Designing a nanobody against a Chondromyces Roadblock/LAMTOR2 domain-containing protein

Target sequence: MLERRTRRSSLPREAVSLLLEAAATRSGAQATALADHHGLLVGGAGHACDLEQLAALGTHRARLGPDPAPSDELLEAFTCGEDLYASPLGLGRDVYYLISLGARVRRHRDIEAGLLRILASS

Starting nanobody, numbered sequentially along the chain: QVQLVESGGGLVQAGGSLRLSCAASGFIFESATTHWYRQAPGKEREWVAAINRRTGSTHYADSVKGRFTISRDNAKNTVYLQMNSLKPEDTAVYYCNVSWFGYGARLYQYWGQGTQVTVSS

Predicted starting complex, target first:
Amino acid sequence: MLERRTRRSSLPREAVSLLLEAAATRSGAQATALADHHGLLVGGAGHACDLEQLAALGTHRARLGPDPAPSDELLEAFTCGEDLYASPLGLGRDVYYLISLGARVRRHRDIEAGLLRILASS
Amino acid sequence: QVQLVESGGGLVQAGGSLRLSCAASGFIFESATTHWYRQAPGKEREWVAAINRRTGSTHYADSVKGRFTISRDNAKNTVYLQMNSLKPEDTAVYYCNVSWFGYGARLYQYWGQGTQVTVSS
Repeated sequence: MLERRTRRSSLPREAVSLLLEAAATRSGAQATALADHHGLLVGGAGHACDLEQLAALGTHRARLGPDPAPSDELLEAFTCGEDLYASPLGLGRDVYYLISLGARVRRHRDIEAGLLRILASS
Repeated sequence: QVQLVESGGGLVQAGGSLRLSCAASGFIFESATTHWYRQAPGKEREWVAAINRRTGSTHYADSVKGRFTISRDNAKNTVYLQMNSLKPEDTAVYYCNVSWFGYGARLYQYWGQGTQVTVSS
């Protein structure tokens, strides 16, 4: 019997992470992460101080809201001194956030298609 | 509620050393980051150093690299700043800050009251 769990299966997280690793390599990013709408890490790759904190930070940065923005110095400690890139990413009816350090991950369309296949099959 | 207490400040001659402590009570997220900041009279508060509680990863402002060392003792919920080769321009109130992102990507921050460091020439 095939496992039908979608969001917390180690297999989907590994597949997302491998896709993101390839995307980071193509773009020259030091690290990348995909976060769900709660800021929880779905998958990620690369050198970062803490991918789970990176996912939440990037979500915080990309989301509009009343919370004050962190100072640049506070961000430096969370980003290990690299430039932070974060943007929303719609996958079907859900909103995720794509986060990277050092460079923006390019070709969002290619990333979207791959992520949709992984998350839909999960 | 998180409370932070800095200690170890004082008067020291240039070239001397001091060790600051930041003792925390209350809940601290496992992957929280502790920062040291300082503020000299009439100047903006400036960041000095940081350490991640879970990974031990450290970061320093250029002005203190090679002279200051940040470290942690997670069992005591305490972070230290070892300050060597002190200069008069290091004179400031030193503050610790503990911060992390929690559920919903909310930023949590807590500040201590500060400890005075005075470096005489």

Every structure and binding outcome described here is a computational prediction rather than a measurement.

1. What happens when the nanobody's arginine 54 goes to threonine in CDR2 and alanine 105 to glutamine in CDR3? Prediction: the design ranks far worse than the start, with no reliable binding arrangement. Arg54 had formed a salt bridge with target Asp50, while Ala105 sat against target Ala56, Thr59 and His60. Lost charge pairing or crowding could be responsible.

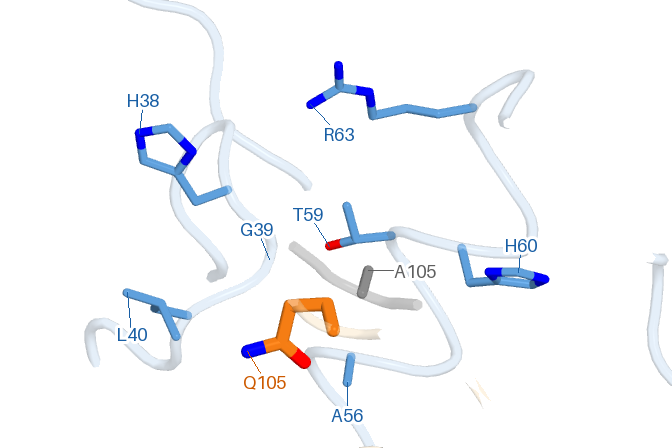
Alanine 105 to glutamine near target His38, Thr59 and His60, with the old side chain gray, the new one orange and target residues blue. Here and below, any dashes link polar atoms that lie close in one sampled model; only those that persist from model to model count as bonds in the text.

2. How do phenylalanine 101 to glycine and leucine 107 to isoleucine, both in CDR3, fare? Prediction: far below the start, with an uncertain placement. Phe101 had covered target Ala56, Leu57, His60 and Phe78, and Leu107 had met target Pro70 and Leu74. Removing the ring probably leaves a hydrophobic patch bare, though isoleucine's different branching may matter too.

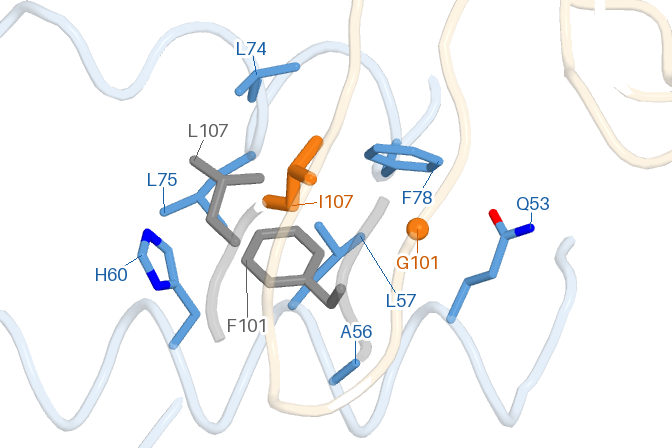
Phenylalanine 101 to glycine and leucine 107 to isoleucine near target Leu57, His60, Leu74 and Phe78.

3. What about serine 31 to glycine and threonine 33 to valine in CDR1? Prediction: the modelled interaction gets stronger, and this becomes the working design. Gly31 gives up serine's hydrogen bond to target Asp50. Val33 keeps threonine's contact with target Phe78 and adds Ala77. A methyl in place of a hydroxyl plausibly suits these nonpolar neighbours, but neither swap is tested alone.

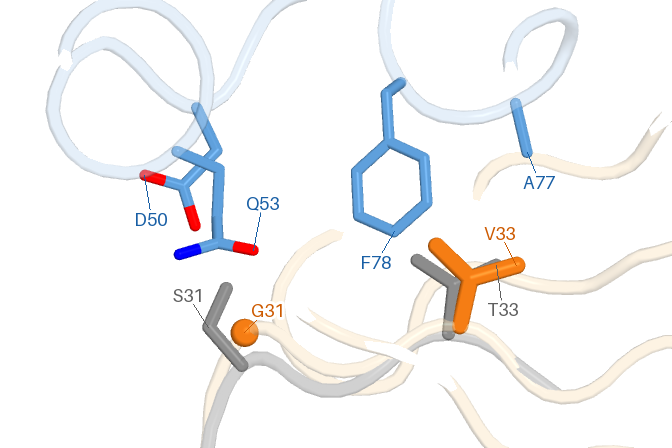
Serine 31 to glycine and threonine 33 to valine beside target Asp50, Gln53, Ala77 and Phe78.

4. What follows from histidine 35 to methionine in CDR1 with alanine 105 to tryptophan? Prediction: it ranks worse than the working design. Met35 touches target Leu74, as histidine did. Trp105 spreads over more of the target, reaching Arg63, but loses alanine's backbone hydrogen bonds to target His38 and His60. The bulky ring may hold the loop away.

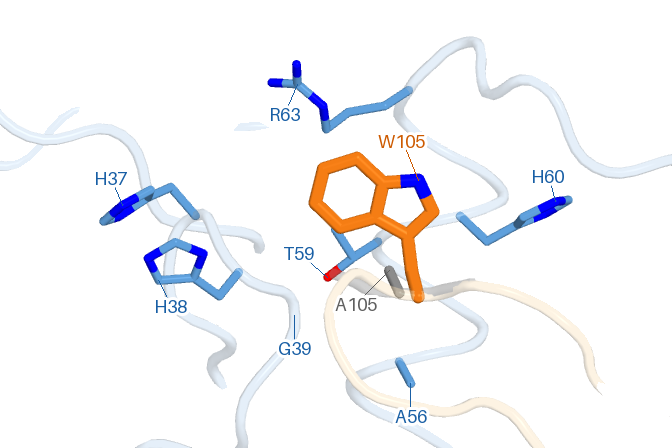
Alanine 105 to tryptophan among target His38, Ala56, Thr59, His60 and Arg63.

5. How does CDR3 respond to tyrosine 103 to phenylalanine and glycine 104 to threonine? Prediction: binding is expected to weaken. Tyr103 had hydrogen-bonded to target His38 and leaned on Leu40, whereas phenylalanine, lacking the hydroxyl, makes no lasting contact. Thr104 trades glycine's backbone bond with target His38 for one to Arg63. Loosening around His38 may explain the decline.

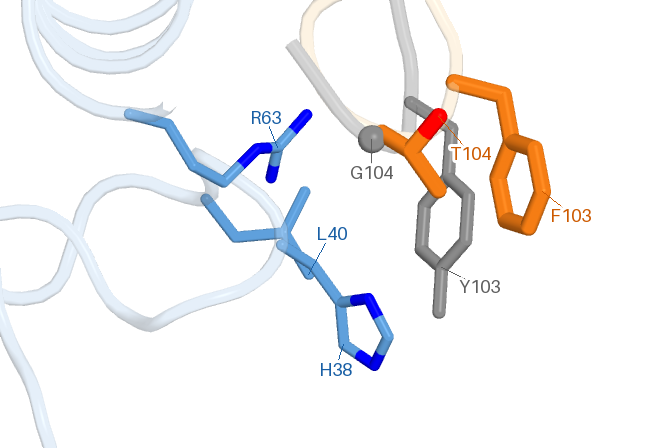
Glycine 104 to threonine and tyrosine 103 to phenylalanine near target His38, Leu40 and Arg63.

6. What if glycine 31 goes to leucine and, in CDR3, glycine 102 to leucine? Prediction: the design scores far below the working design and finds no dependable position. Gly31 had only grazed target Asp50, Gln53 and Phe78, and Gly102 target Ala56. Either site may need glycine's small size or flexibility.

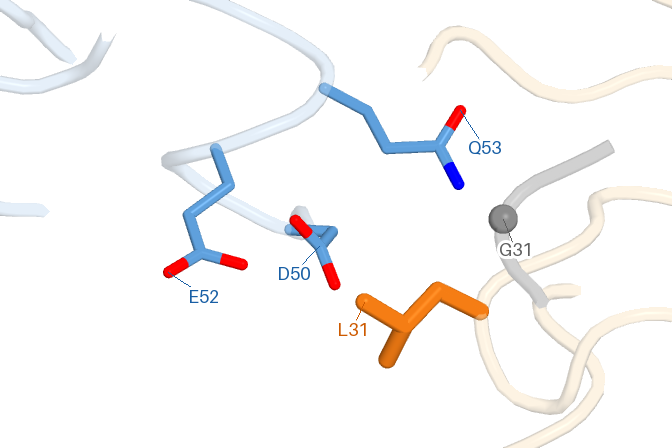
Glycine 31 to leucine near target Asp50, Glu52 and Gln53.

7. Where does glycine 31 to serine, with glycine 104 to tyrosine, leave the design? Prediction: it is expected to bind more weakly. Ser31 regains its hydrogen bond to target Asp50. Tyr104 rests on target His38 and bonds through its backbone to Arg63, but the hydrogen bonds from nanobody positions 103 and 104 to His38 disappear. The new ring may disturb the loop.

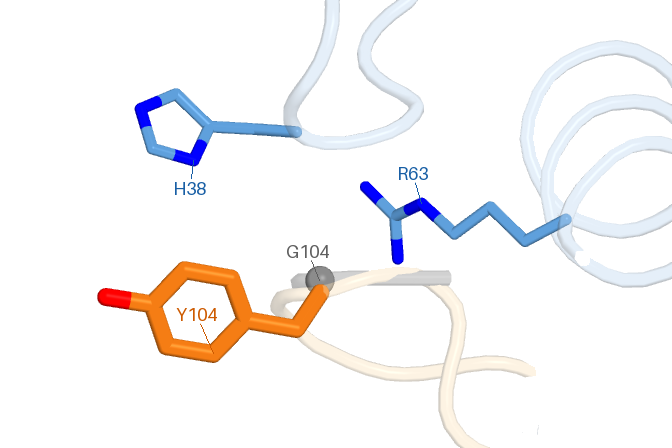
Glycine 104 to tyrosine beside target His38 and Arg63.

8. What does asparagine 52 to histidine do on its own in CDR2? Prediction: it ranks better and joins the working design. Asn52 had only brushed target Ala77, while His52 lies against target Asp50 and hydrogen-bonds to it. The polar ring appears to suit this acidic loop residue.

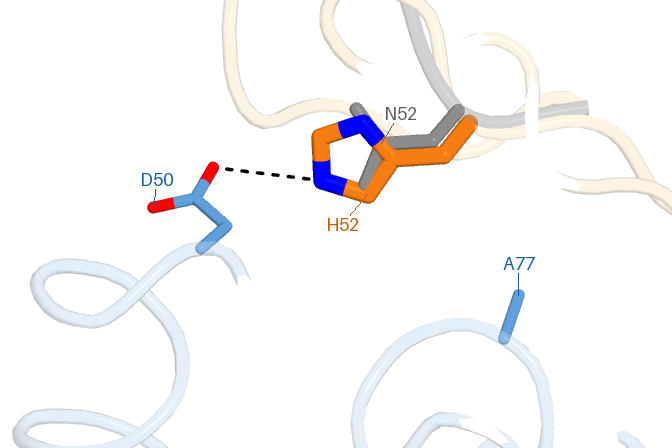
Asparagine 52 to histidine with target Asp50 and Ala77.

9. And phenylalanine 101 to glutamine, also alone? Prediction: far worse than the working design, with no trustworthy placement. Phe101 had nestled against target Ala56, Leu57, His60, Leu75 and Phe78. A flexible, polar amide seems a poor substitute on this largely hydrophobic surface, and here no other swap shares the responsibility.

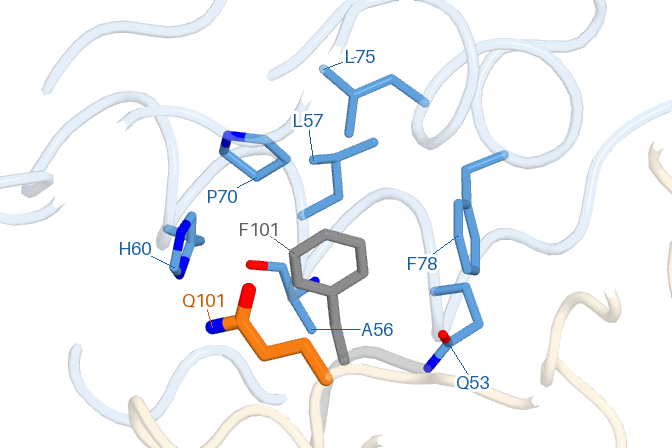
Phenylalanine 101 to glutamine, laid onto the earlier design's pose, near target Ala56, Leu57, His60 and Phe78.

10. How do histidine 35 to leucine and glycine 104 to asparagine compare? Prediction: the modelled interaction strengthens, and both enter the working design. Leu35 keeps the contact with target Leu74 and adds Glu73, to which nanobody framework residue Tyr37 now hydrogen-bonds. Asn104 preserves glycine's backbone bond with target His38, adds a side-chain bond to it, and bonds through its backbone to Arg63. Either region could supply the gain.

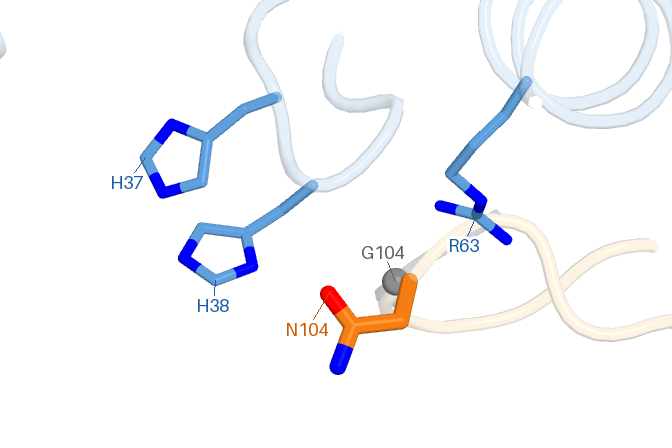
Glycine 104 to asparagine near target His37, His38 and Arg63.

11. What is the effect of asparagine 104 to aspartate? Prediction: the ranking is essentially unchanged, so asparagine stays. Asp104 keeps the backbone bond to target Arg63, but both it and nanobody Ala105 lose their hydrogen bonds to target His38. The contacts do not explain the tie, which cautions against treating those bonds as essential.

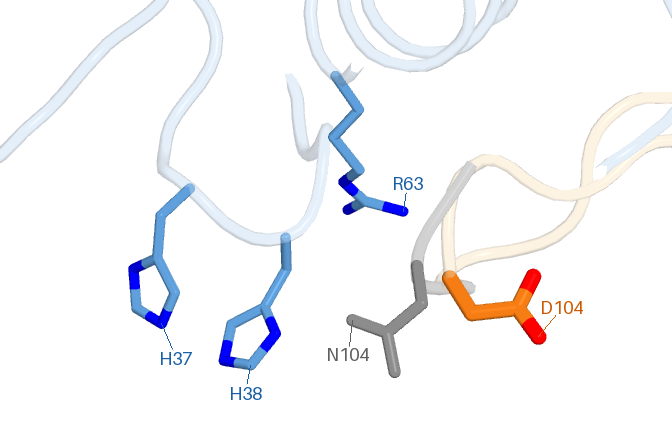
Asparagine 104 to aspartate near target His37, His38 and Arg63.

12. What comes of alanine 50 to tryptophan in CDR2 with phenylalanine 101 to histidine? Prediction: it scores below the working design. Where alanine scarcely reached target Ala77, Trp50 covers Glu73, Glu76 and Ala77 and hydrogen-bonds to the Glu73 backbone. His101 keeps most of phenylalanine's contacts but loses target His60 and Pro70. Its smaller, more polar ring may cost more than tryptophan adds.

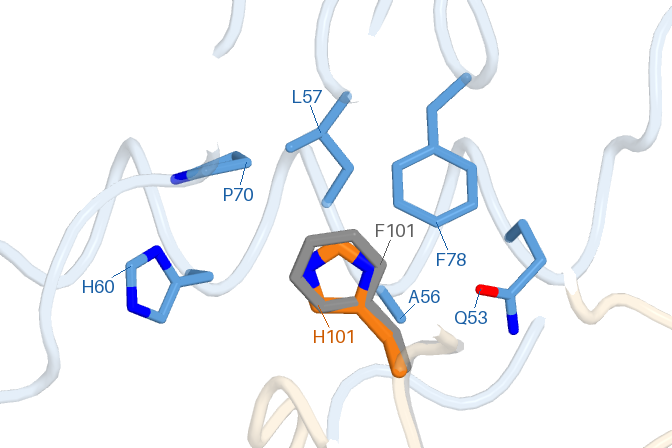
Phenylalanine 101 to histidine near target Ala56, Leu57, His60, Pro70 and Phe78.

13. What about phenylalanine 29 to serine in CDR1 and serine 57 to tyrosine in CDR2? Prediction: the design is expected to bind more tightly and becomes the working design. Ser29 largely gives up phenylalanine's contact with target Gln53. Tyr57, where serine made no steady contact, hydrogen-bonds to target Glu76 and lies across Ala77 and Cys80. Nanobody His59 gains a bond to the target's Glu73 backbone, while His52 loses its bond to Asp50. Tyrosine's reach is a plausible, though not isolated, source of the gain.

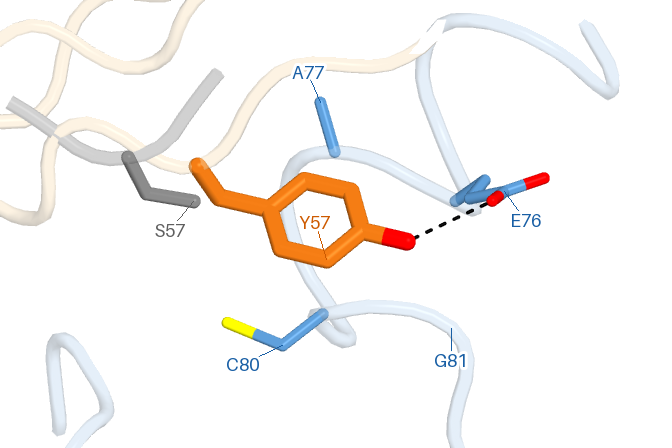
Serine 57 to tyrosine beside target Glu76, Ala77, Cys80 and Gly81.

14. How do glycine 31 to leucine and alanine 105 to leucine perform together? Prediction: they rank far worse than the working design. Leu31 makes fuller contact with target Asp50 and Gln53, but nanobody Phe101 loses its backbone bond to Gln53. Leu105 keeps alanine's packing partners, yet it and Asn104 lose their bonds to target His38. Extra bulk at either site may push neighbours out of place.

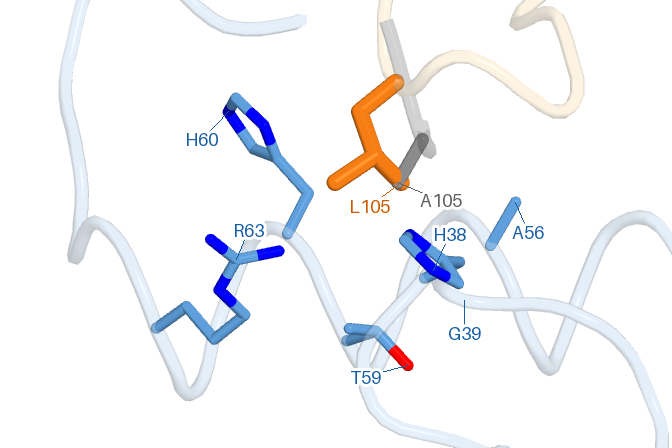
Alanine 105 to leucine among target His38, Ala56, Thr59 and His60.

15. What results from leucine 35 to phenylalanine with arginine 54 to alanine? Prediction: the modelled interaction is much weaker, so neither is kept. Phe35 holds on to target Leu74 and trades Glu73 for Ala77 and Phe78. Ala54 loses arginine's salt bridge with target Asp50, and nanobody His52 shifts from Asp50 to Cys80. As in design 1, the missing charge is a suspect, though the larger ring could contribute.

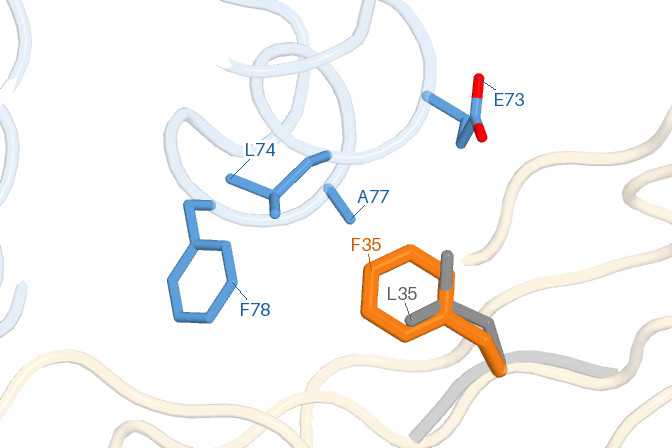
Leucine 35 to phenylalanine near target Glu73, Leu74, Ala77 and Phe78.

Design 13 is the best overall, ranking far better than the start with a confidently predicted interface. It carries Ser29, Gly31, Val33, Leu35, His52, Tyr57 and Asn104.

Final sequence: QVQLVESGGGLVQAGGSLRLSCAASGFISEGAVTLWYRQAPGKEREWVAAIHRRTGYTHYADSVKGRFTISRDNAKNTVYLQMNSLKPEDTAVYYCNVSWFGYNARLYQYWGQGTQVTVSS

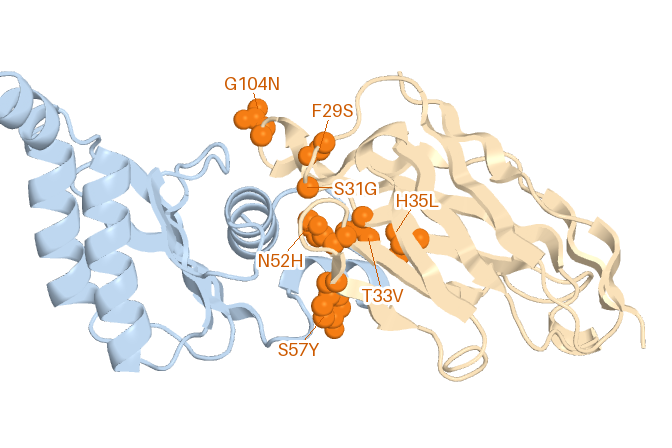
The final complex, with the target pale blue, the nanobody pale orange and side chains that differ from the start as orange spheres.

The predictions favor a nanobody that covers the target's helical face with well-fitted hydrophobic side chains. Phe101, over target Ala56, Leu57, His60 and Phe78, has the clearest support, while Val33, Leu35 and Leu107 gather around target Leu74. At the acidic edges, they favor His52 and Arg54 beside target Asp50, and Tyr57 reaching target Glu76. Near target His38 and Arg63, a compact polar residue, asparagine or aspartate, suits nanobody position 104.

They argue against glycine or polar residues at nanobody position 101, losing the arginine at 54, leucine at 31 and anything larger than alanine at 105. Most of these swaps come in pairs, so the individual warnings are inferences, but added contacts often fail to improve the ranking when existing ones are displaced.